The target is a type II toxin-antitoxin system HicB family antitoxin from Dehalococcoides mccartyi.

Target sequence: MKTISKNLDYYMELPYTVVIEPDEDNDGGTYFVARILEIPDCMGDGDTPAESLESLAIHKRMWLEAQLADESYIPEPQQKFSGKFNVRVGSDLHRKLSKTAAMQDMSLNQFVTEKLAEAVGNP

Starting nanobody, numbered sequentially along the chain: QLQLVESGGGLVQAGGSMRLSCAASGTIRKYFLGWHRQAPGKQRELVAKIYFSFTEYDDSVKGRFTISRDNTKNTVYLQMNSLKVEDTAVYYCAATSVFSPGETYWGQGTQVTVSS

Predicted structure:
């Protein structure tokens, strides 16, 4: 069994989730903030989205180098999700969900997907 | 041109605490910010640096000094606790441009003297 080495190159290649959002400074000017969701301390900014990503990449490399040198914890992104999972809801709820979906002319999957999206804030 | 002005230095007894401030003439968002010090007869050495949440410290000050910044005030701080006589030096604020390598701006320095 081969153990994967977790060096700088390993982490730089991981599929971290990057979010870019505009922000306003105290002078009313607009800039962009890029951040890594899985590493909340890892951020960058710039006058354009591209600059914010470049700033973030510099910060990410420096942050990782420091954590590796100190042998400190480094979060890793979640594995890619297939969109399929198993849930055991019991026969009574299963019946109610099926009936309710049918009354709305929806498949069970469509109905459950819509309600799960609502539950996590995806209206 | 970014201008940097340090303040907060002075005389302190060993074991005491002191906070240095460095006010910038403009936004500090795009800079590596740091504190350096130069003791008598020695070369200037990095004490601490910060970029967003990334911080790095010289081994001699780890656990005693904390660098921080406030982008809304364009100010960087150095909190110095458990001060030792060997921390006596002129402390300089520095800002290095992330996007224009080789551009480093320095403050005039502030004297910190730790008495036994």
């Amino acid at each position: 069994m081969k153990t994967i080495s977790k060096n700088l190159d390993y982490y730089m290649e991981l599929p971290y989730t990057v979010v870019i959002e505009p922000d306003e400074d105290n002078d009313g000017g607009t800039y962009f903030v890029a951040r890594i969701l899985e590493i909340p301390d890892c951020m960058g900014d710039g006058d354009t989205p591209a600059e914010s990503l470049e700033s973030l990449a510099i910060h990410k490399r420096m942050w990782l180098e420091a954590q590796l040198a100190d042998e400190s914890y480094i979060p890793e992104p979640q594995q890619k999700f297939s969109g399929k999972f198993n849930v055991r809801v019991g026969s009574d709820l299963h019946r109610k969900l099926s009936k309710t979906a049918a009354m709305q002319d929806m498949s069970l999957n469509q109905f459950v997907t819509e309600k799960l999206a609502e539950a996590v804030g995806n209206p | 041109q970014l201008q940097l002005v340090e303040s907060g230095g002075g005389l302190v007894q060993a074991g005491g605490s002191m906070r240095l401030s460095c006010a910038a003439s403009g936004t500090i968002r795009k800079y590596f910010l740091g504190w350096h010090r130069q003791a008598p007869g020695k070369q200037r050495e990095l004490v601490a640096k910060i970029y967003f949440s990334f911080t790095e410290y010289d081994d001699s000050v780890k656990g005693r000094f904390t660098i921080s910044r406030d982008n809304t005030k364009n100010t960087v701080y150095l909190q110095m606790n458990s001060l030792k006589v060997e921390d006596t030096a002129v402390y300089y604020c520095a800002a290095t441009s992330v996007f224009s390598p080789g551009e480093t701006y320095w403050g005039q320095g502030t004297q910190v003297t730790v008495s036994s």

All structures and effects on binding here come from computational prediction, not measurement.

## Variant 1

Do Ile28Thr and Val98Leu leave the target bound more firmly than the starting design does? Yes, more firmly, as predicted. In CDR3, binder Val98 only grazes target Ile58, whereas the longer leucine packs against it, plausibly burying more nonpolar surface. Binder position 28 makes no lasting contact either way, while nearby Lys30 gains a backbone hydrogen bond to target Asp45. Both mutations carry forward as the running best.

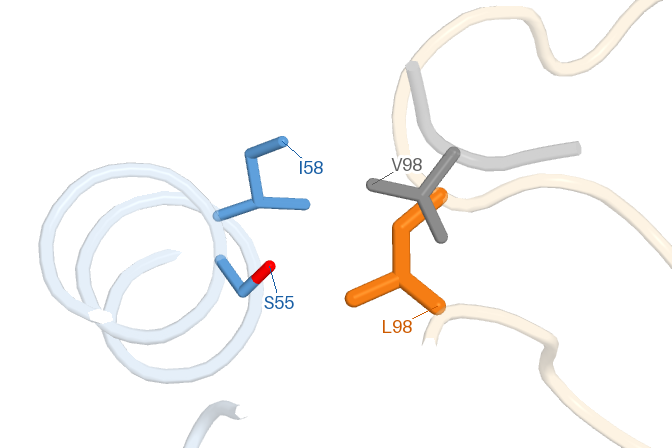
Val98Leu beside target Ser55 and Ile58, with the old side chain gray, the new one orange and target residues blue. The close-ups each come from a single predicted structure, whose polar contacts are dashed; some don't hold up in repeat predictions, and the text doesn't count them.

## Variant 2

Do Arg29Glu and Tyr51Thr weaken binding? Yes, predicted binding falls sharply, and no reliable pose emerges. Binder Arg29, in CDR1, forms salt bridges with target Asp25 and Asp47, which glutamate would probably repel. Binder Tyr51, in CDR2, hydrogen-bonds to target Asp45 and rests against Gly44 and His59, a span threonine is unlikely to cover.

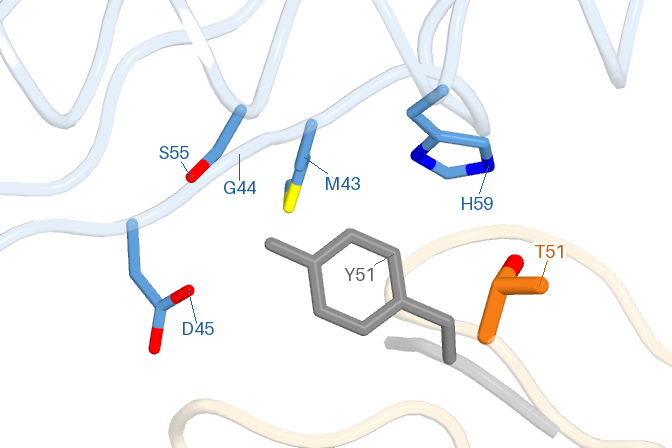
Tyr51Thr laid onto the earlier pose, near target Gly44, Asp45 and His59.

## Variant 3

Would the binder bind better or worse after Phe32Arg, Tyr51Leu and Phe52Arg? Far worse, the prediction suggests, with no dependable placement. Binder Phe32 lies against target Met62, and binder Phe52 covers target strand residues Val33 and Met43 to Asp45. Arginines would bring charge into these packed sites, while leucine lacks the tyrosine's hydrogen-bonding hydroxyl.

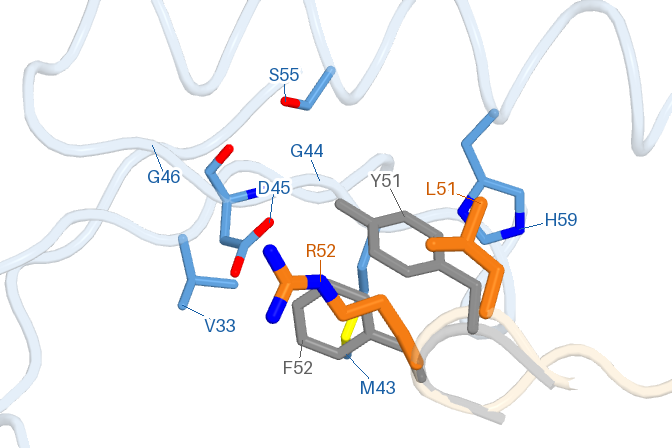
Phe52Arg and Tyr51Leu laid onto the earlier pose, near target Val33, Met43 and Asp45.

## Variant 4

How do Arg29Asn and Phe54Tyr alter the way the binder recognises the target? Predicted recognition worsens greatly, leaving the pose uncertain. Asparagine cannot keep binder Arg29's salt bridges. Binder Phe54 nestles against target His59, Trp63 and Ala66, where an added hydroxyl may be hard to accommodate.

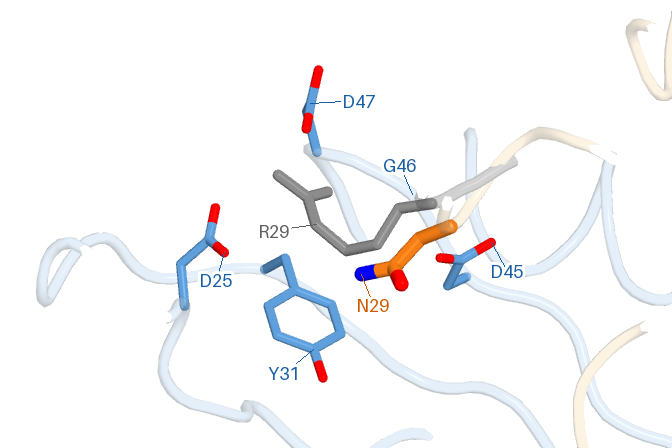
Arg29Asn laid onto the earlier pose, near target Asp25, Tyr31 and Asp47.

## Variant 5

Do Leu98Gln and Phe99Leu favour or disfavour binding to the target? They disfavour it in the prediction. Binder Gln98 trades packing against target Ile58 for a hydrogen bond to Ser55. Binder Phe99 spans target Glu51, Glu54, Ser55 and Ile58, but leucine reaches only Glu54. The new polar contact apparently cannot make up for covering less of this helix.

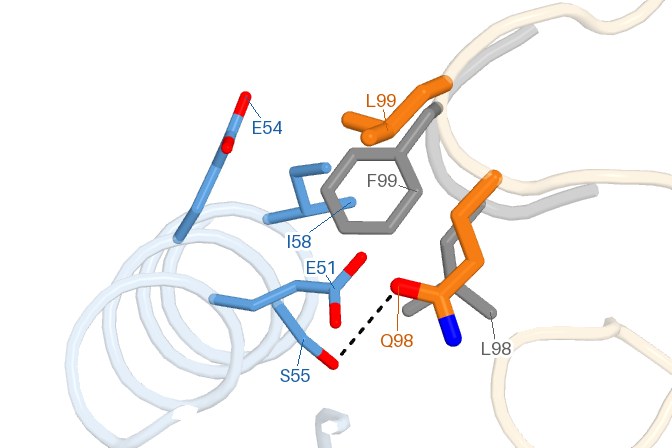
Phe99Leu and Leu98Gln beside target Glu51, Glu54, Ser55 and Ile58.

## Variant 6

Would Arg29Gly and Lys30Arg make the binder better? Probably not; predicted binding is worse. Binder Gly29 makes a backbone hydrogen bond to target Asp45 but gives up its salt bridges and packing. Binder Lys30 pairs with both target Asp47 and Glu51, whereas arginine keeps only Glu51. The pose shifts, and binder Tyr51 loses its hydrogen bonds to target Asp45.

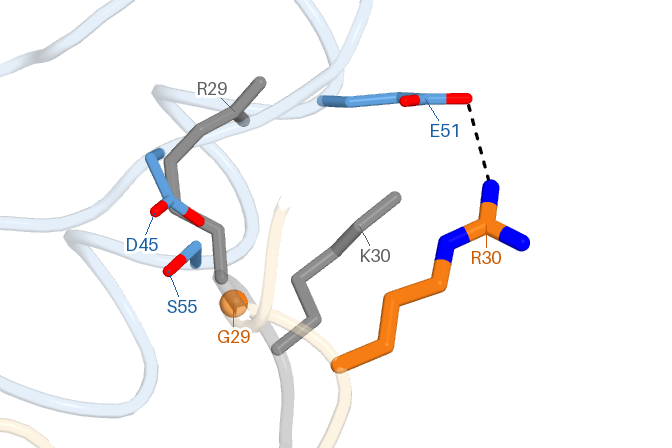
Arg29Gly and Lys30Arg near target Asp45 and Glu51, with the old binder laid onto the new pose.

## Variant 7

Do Arg29Leu and Glu103Asp leave the target bound more firmly than the running best does? Yes, the modelled hold is firmer. Binder Leu29 retains the packing against target Tyr31 and Asp45 without arginine's salt bridges, suggesting that positive charge is dispensable here. Binder position 103 has no persistent contact before or after, so the contacts do not fully explain the gain. Both mutations join the running best.

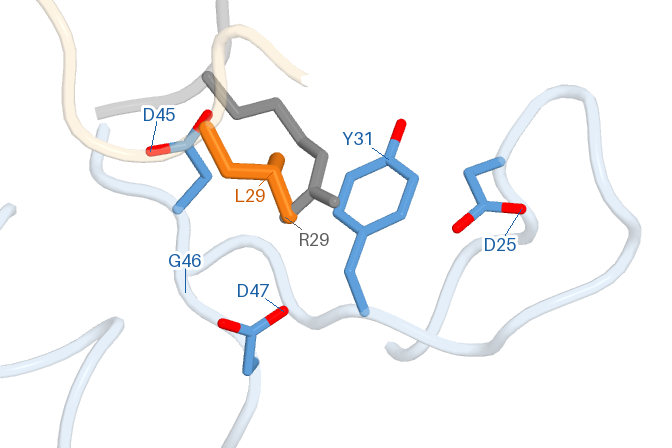
Arg29Leu beside target Asp25, Tyr31, Asp45 and Asp47.

## Variant 8

Do Phe32Met and Phe52Tyr weaken binding? Yes, severely in the prediction, which finds no convincing pose. Flexible methionine replaces the binder ring that meets target Met62. Binder Phe52 lies along target Met43, Gly44 and Asp45, where there may be no room for a hydroxyl. Either seemingly mild change could be responsible.

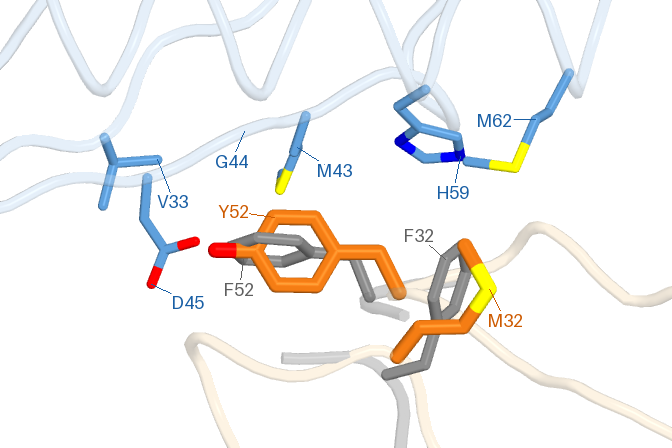
Phe52Tyr and Phe32Met near target Met43, Gly44, Asp45 and Met62.

## Variant 9

Would the binder bind better or worse after Phe32Ile and Ser53His? Much worse, as computed, and its position becomes unclear. The binder's small Ser53 hydrogen-bonds to the backbone of target Asp41, in a loop that histidine might crowd. Branched isoleucine may also fit target Met62 less well than a flat ring does.

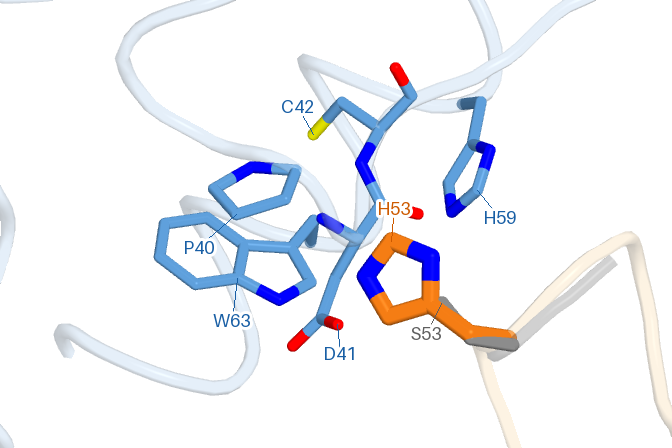
Ser53His laid onto the earlier pose, near target Pro40, Asp41 and Cys42.

## Variant 10

How do Ser53Tyr, Phe54Ser and Leu98Phe alter recognition of the target? Modelled recognition worsens drastically, with no trustworthy pose. The binder gains bulk beside target Asp41 and loses the ring covering target His59, Met62 and Trp63. Phenylalanine may also be too large for leucine's place against target Ser55 and Ile58.

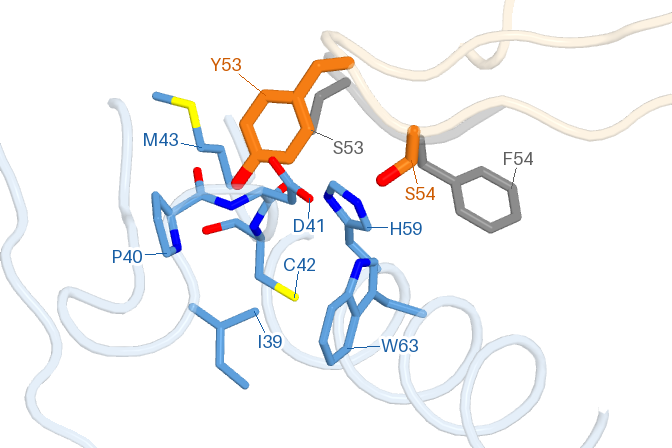
Ser53Tyr and Phe54Ser laid onto the earlier pose, near target Asp41, His59 and Trp63.

## Variant 11

Do Leu29His, Thr55Ile and Leu98Ile favour or disfavour binding? Neither; predicted binding is about the same. Binder His29 preserves the packing against target Tyr31 and Asp45 and adds a hydrogen bond to Asp47. Binder Ile98 keeps target Ile58 but loses Ser55, and binder position 55 makes no stable contact. These changes seem tolerated, but the running best stays as it is.

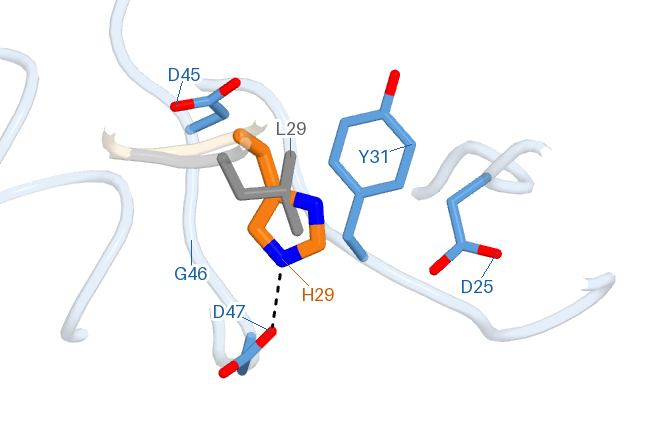
Leu29His beside target Tyr31, Asp45 and Asp47.

## Variant 12

Would Phe32His, Tyr51Asn and Phe54Tyr make the binder better? Probably not; it is predicted to be far worse, without a settled pose. Binder positions 32 and 54 both touch target Met62, and more polar rings may suit that greasy side chain poorly. Asparagine is probably too short to reproduce binder Tyr51's hydrogen bonds to target Asp45.

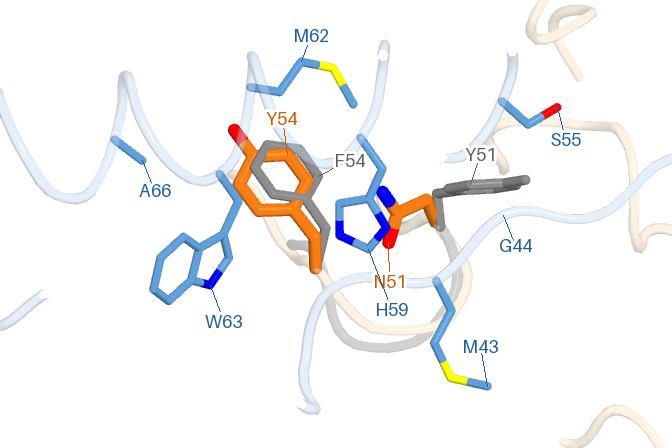
Tyr51Asn and Phe54Tyr laid onto the earlier pose, near target Gly44, His59 and Met62.

## Variant 13

Do Leu29His, Phe54Gly and Leu98Val leave the target bound more firmly than the running best does? No, far less firmly in the prediction, with no credible pose. Glycine removes the binder ring against target His59, Met62 and Trp63, and valine shortens the reach toward Ile58. Binder His29 and Val98 each appear in designs that dock, so suspicion falls on Phe54Gly, though it is not tested alone.

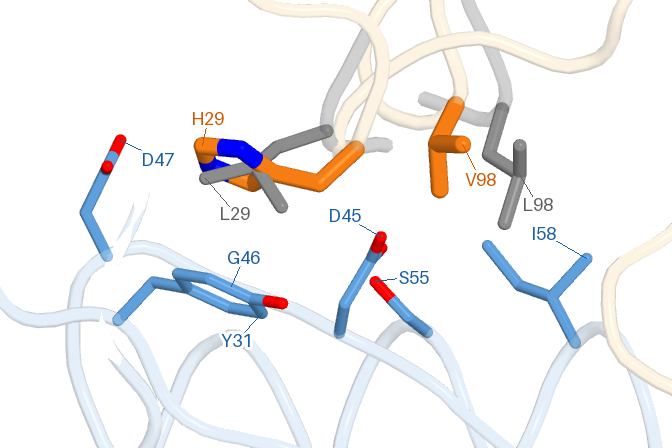
Leu29His and Leu98Val laid onto the earlier pose, near target Tyr31, Asp45 and Ile58.

## Variant 14

Do Leu29Glu, Ser53Lys and Phe99Tyr weaken binding? Yes, computed binding drops steeply, and the binder cannot be placed reliably. Glutamate brings negative charge beside target Asp45. Lysine could complement target Asp41 but may be too long for serine's niche. Tyrosine adds a hydroxyl to the binder ring lying along target Glu54, Ser55 and Ile58, with unknown effect.

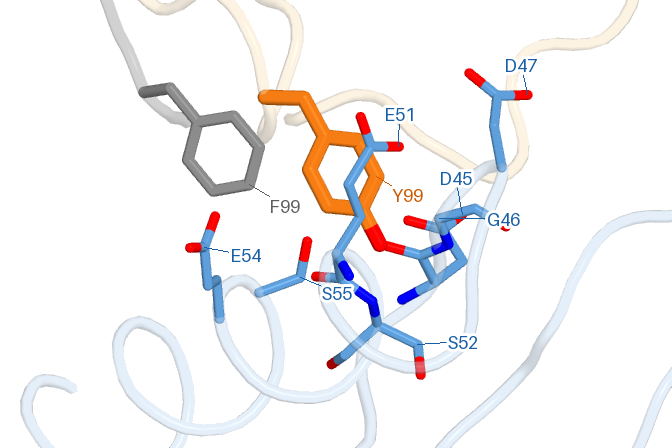
Phe99Tyr laid onto the earlier pose, near target Glu51, Glu54 and Ser55.

## Variant 15

Would the binder bind better or worse after Leu29Arg, Lys30Gly and Leu98Val? Far worse, as modelled, and in a different pose. Binder Arg29 forms salt bridges with target Asp45 and Asp47, but binder Gly30 loses lysine's bridges to target Asp47 and Glu51. Binder Val98 leaves target Ile58 and merely brushes Met43 and His59. The starting design also has Arg29 and Val98, which suggests that Lys30 helps orient the binder.

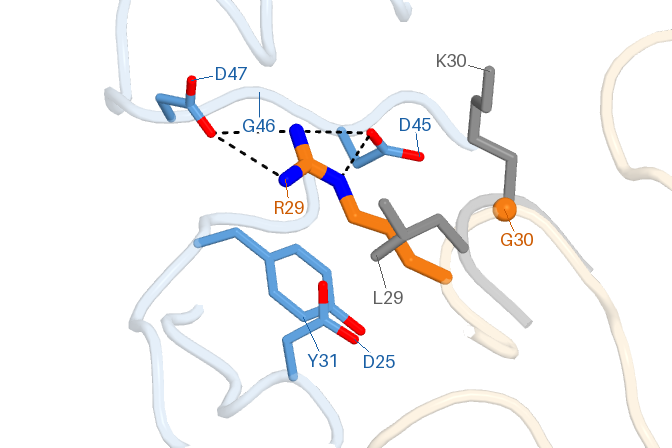
Leu29Arg and Lys30Gly near target Tyr31, Asp45 and Asp47, with the old binder laid onto the new pose.

## Variant 16

How do Lys30Thr, Ser53Thr and Phe54Ser alter recognition of the target? Recognition is predicted to worsen greatly, and no clear pose remains. Binder Thr30 lacks the charge to pair with target Asp47 and Glu51, while binder Thr53 adds a methyl group beside target Asp41. Serine offers little to replace the ring against target His59, Met62 and Trp63.

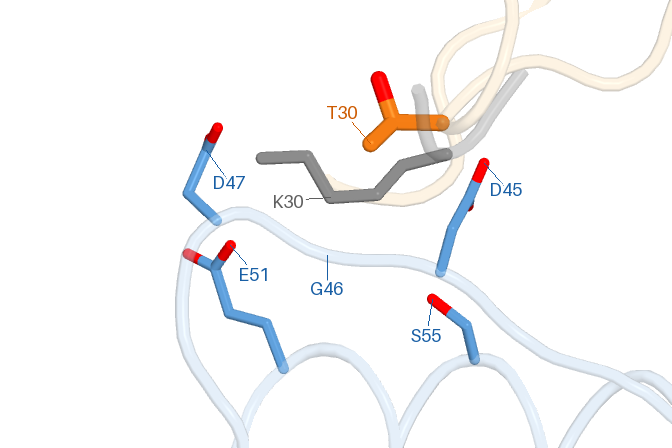
Lys30Thr laid onto the earlier pose, near target Asp45, Asp47 and Glu51.

## Variant 17

Would Leu29His, Tyr31Leu and Ser100Asp make the binder better? Probably, yes; predicted binding improves. Binder His29 lies against target Asp25 as well as Tyr31 and Asp45, and its polar ring plausibly suits this aromatic, acidic patch. Binder positions 31 and 100 make no sustained contact before or after. Variant 11 carries His29 without a gain, so the contacts leave the cause open. All three mutations enter the running best.

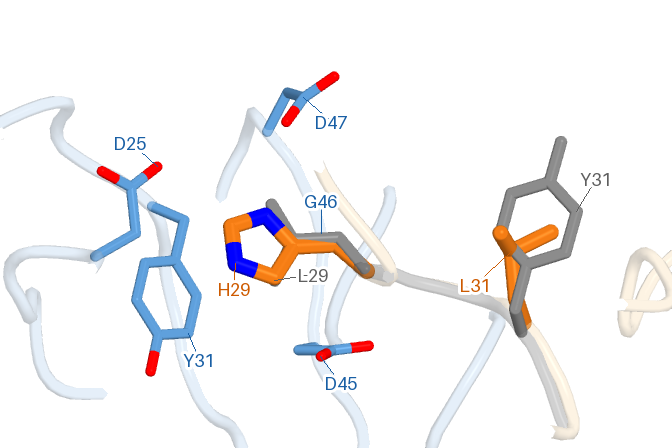
Binder mutations Leu29His and Tyr31Leu, with target Asp25, Tyr31 and Asp45.

## Variant 18

Do Phe52Arg, Phe54Tyr and Leu98Phe leave the target bound more firmly than the running best does? No, the predicted hold is much weaker and the pose unresolved. Arginine replaces the binder ring along target Met43 to Asp45, tyrosine adds polarity beside target His59 and Met62, and phenylalanine adds bulk at target Ser55 and Ile58. Any of these could disturb the packing.

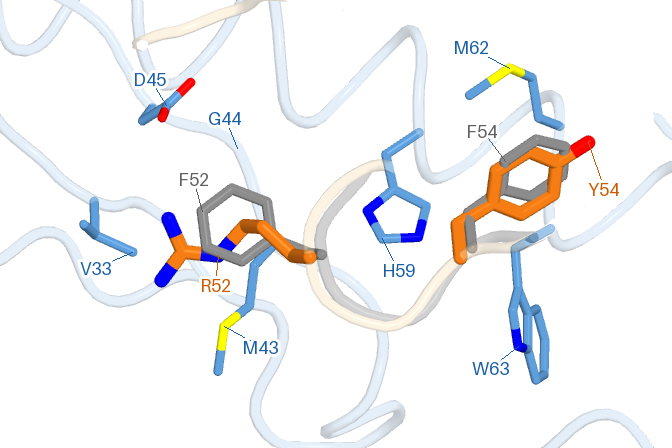
Phe52Arg and Phe54Tyr laid onto the earlier pose, near target Met43, Asp45, His59 and Met62.

## The resulting design

Variant 17 is the overall best, carrying Ile28Thr, Arg29His, Tyr31Leu, Val98Leu, Ser100Asp and Glu103Asp. It is predicted to bind far better than the starting design, with moderate confidence in its interface.

Final sequence: QLQLVESGGGLVQAGGSMRLSCAASGTTHKLFLGWHRQAPGKQRELVAKIYFSFTEYDDSVKGRFTISRDNTKNTVYLQMNSLKVEDTAVYYCAATSLFDPGDTYWGQGTQVTVSS

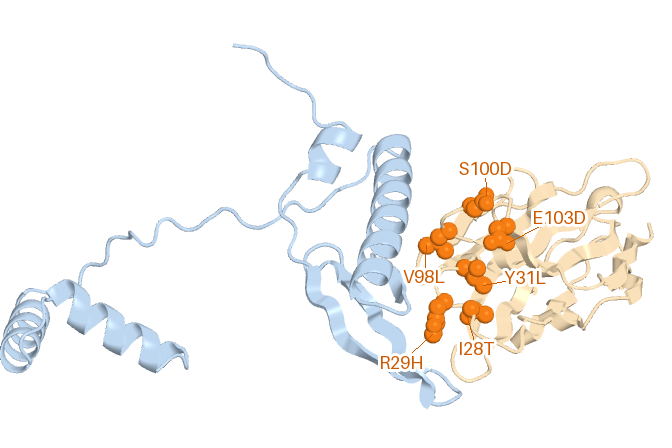
The whole final complex, with the target pale blue, the binder pale orange and side chains that differ from the start as orange spheres.

The predictions favour an aromatic binder core: Tyr51 hydrogen-bonding to target Asp45, Phe52 along the same target strand, and Phe32 and Phe54 against the helix at target Met62. A small binder Ser53 meets the backbone of target Asp41. Every variant altering these five positions fares far worse, although none changes just one residue.

Around that core, the predictions favour binder Lys30 bridging target Asp47 and Glu51, and histidine or leucine at binder position 29 against target Tyr31. In CDR3 they favour leucine, or perhaps isoleucine, at position 98, which together with Phe99 covers target Ile58. They argue against glutamate at binder position 29, losing the lysine at 30, extra bulk at 53, and making the core rings smaller, more polar or charged.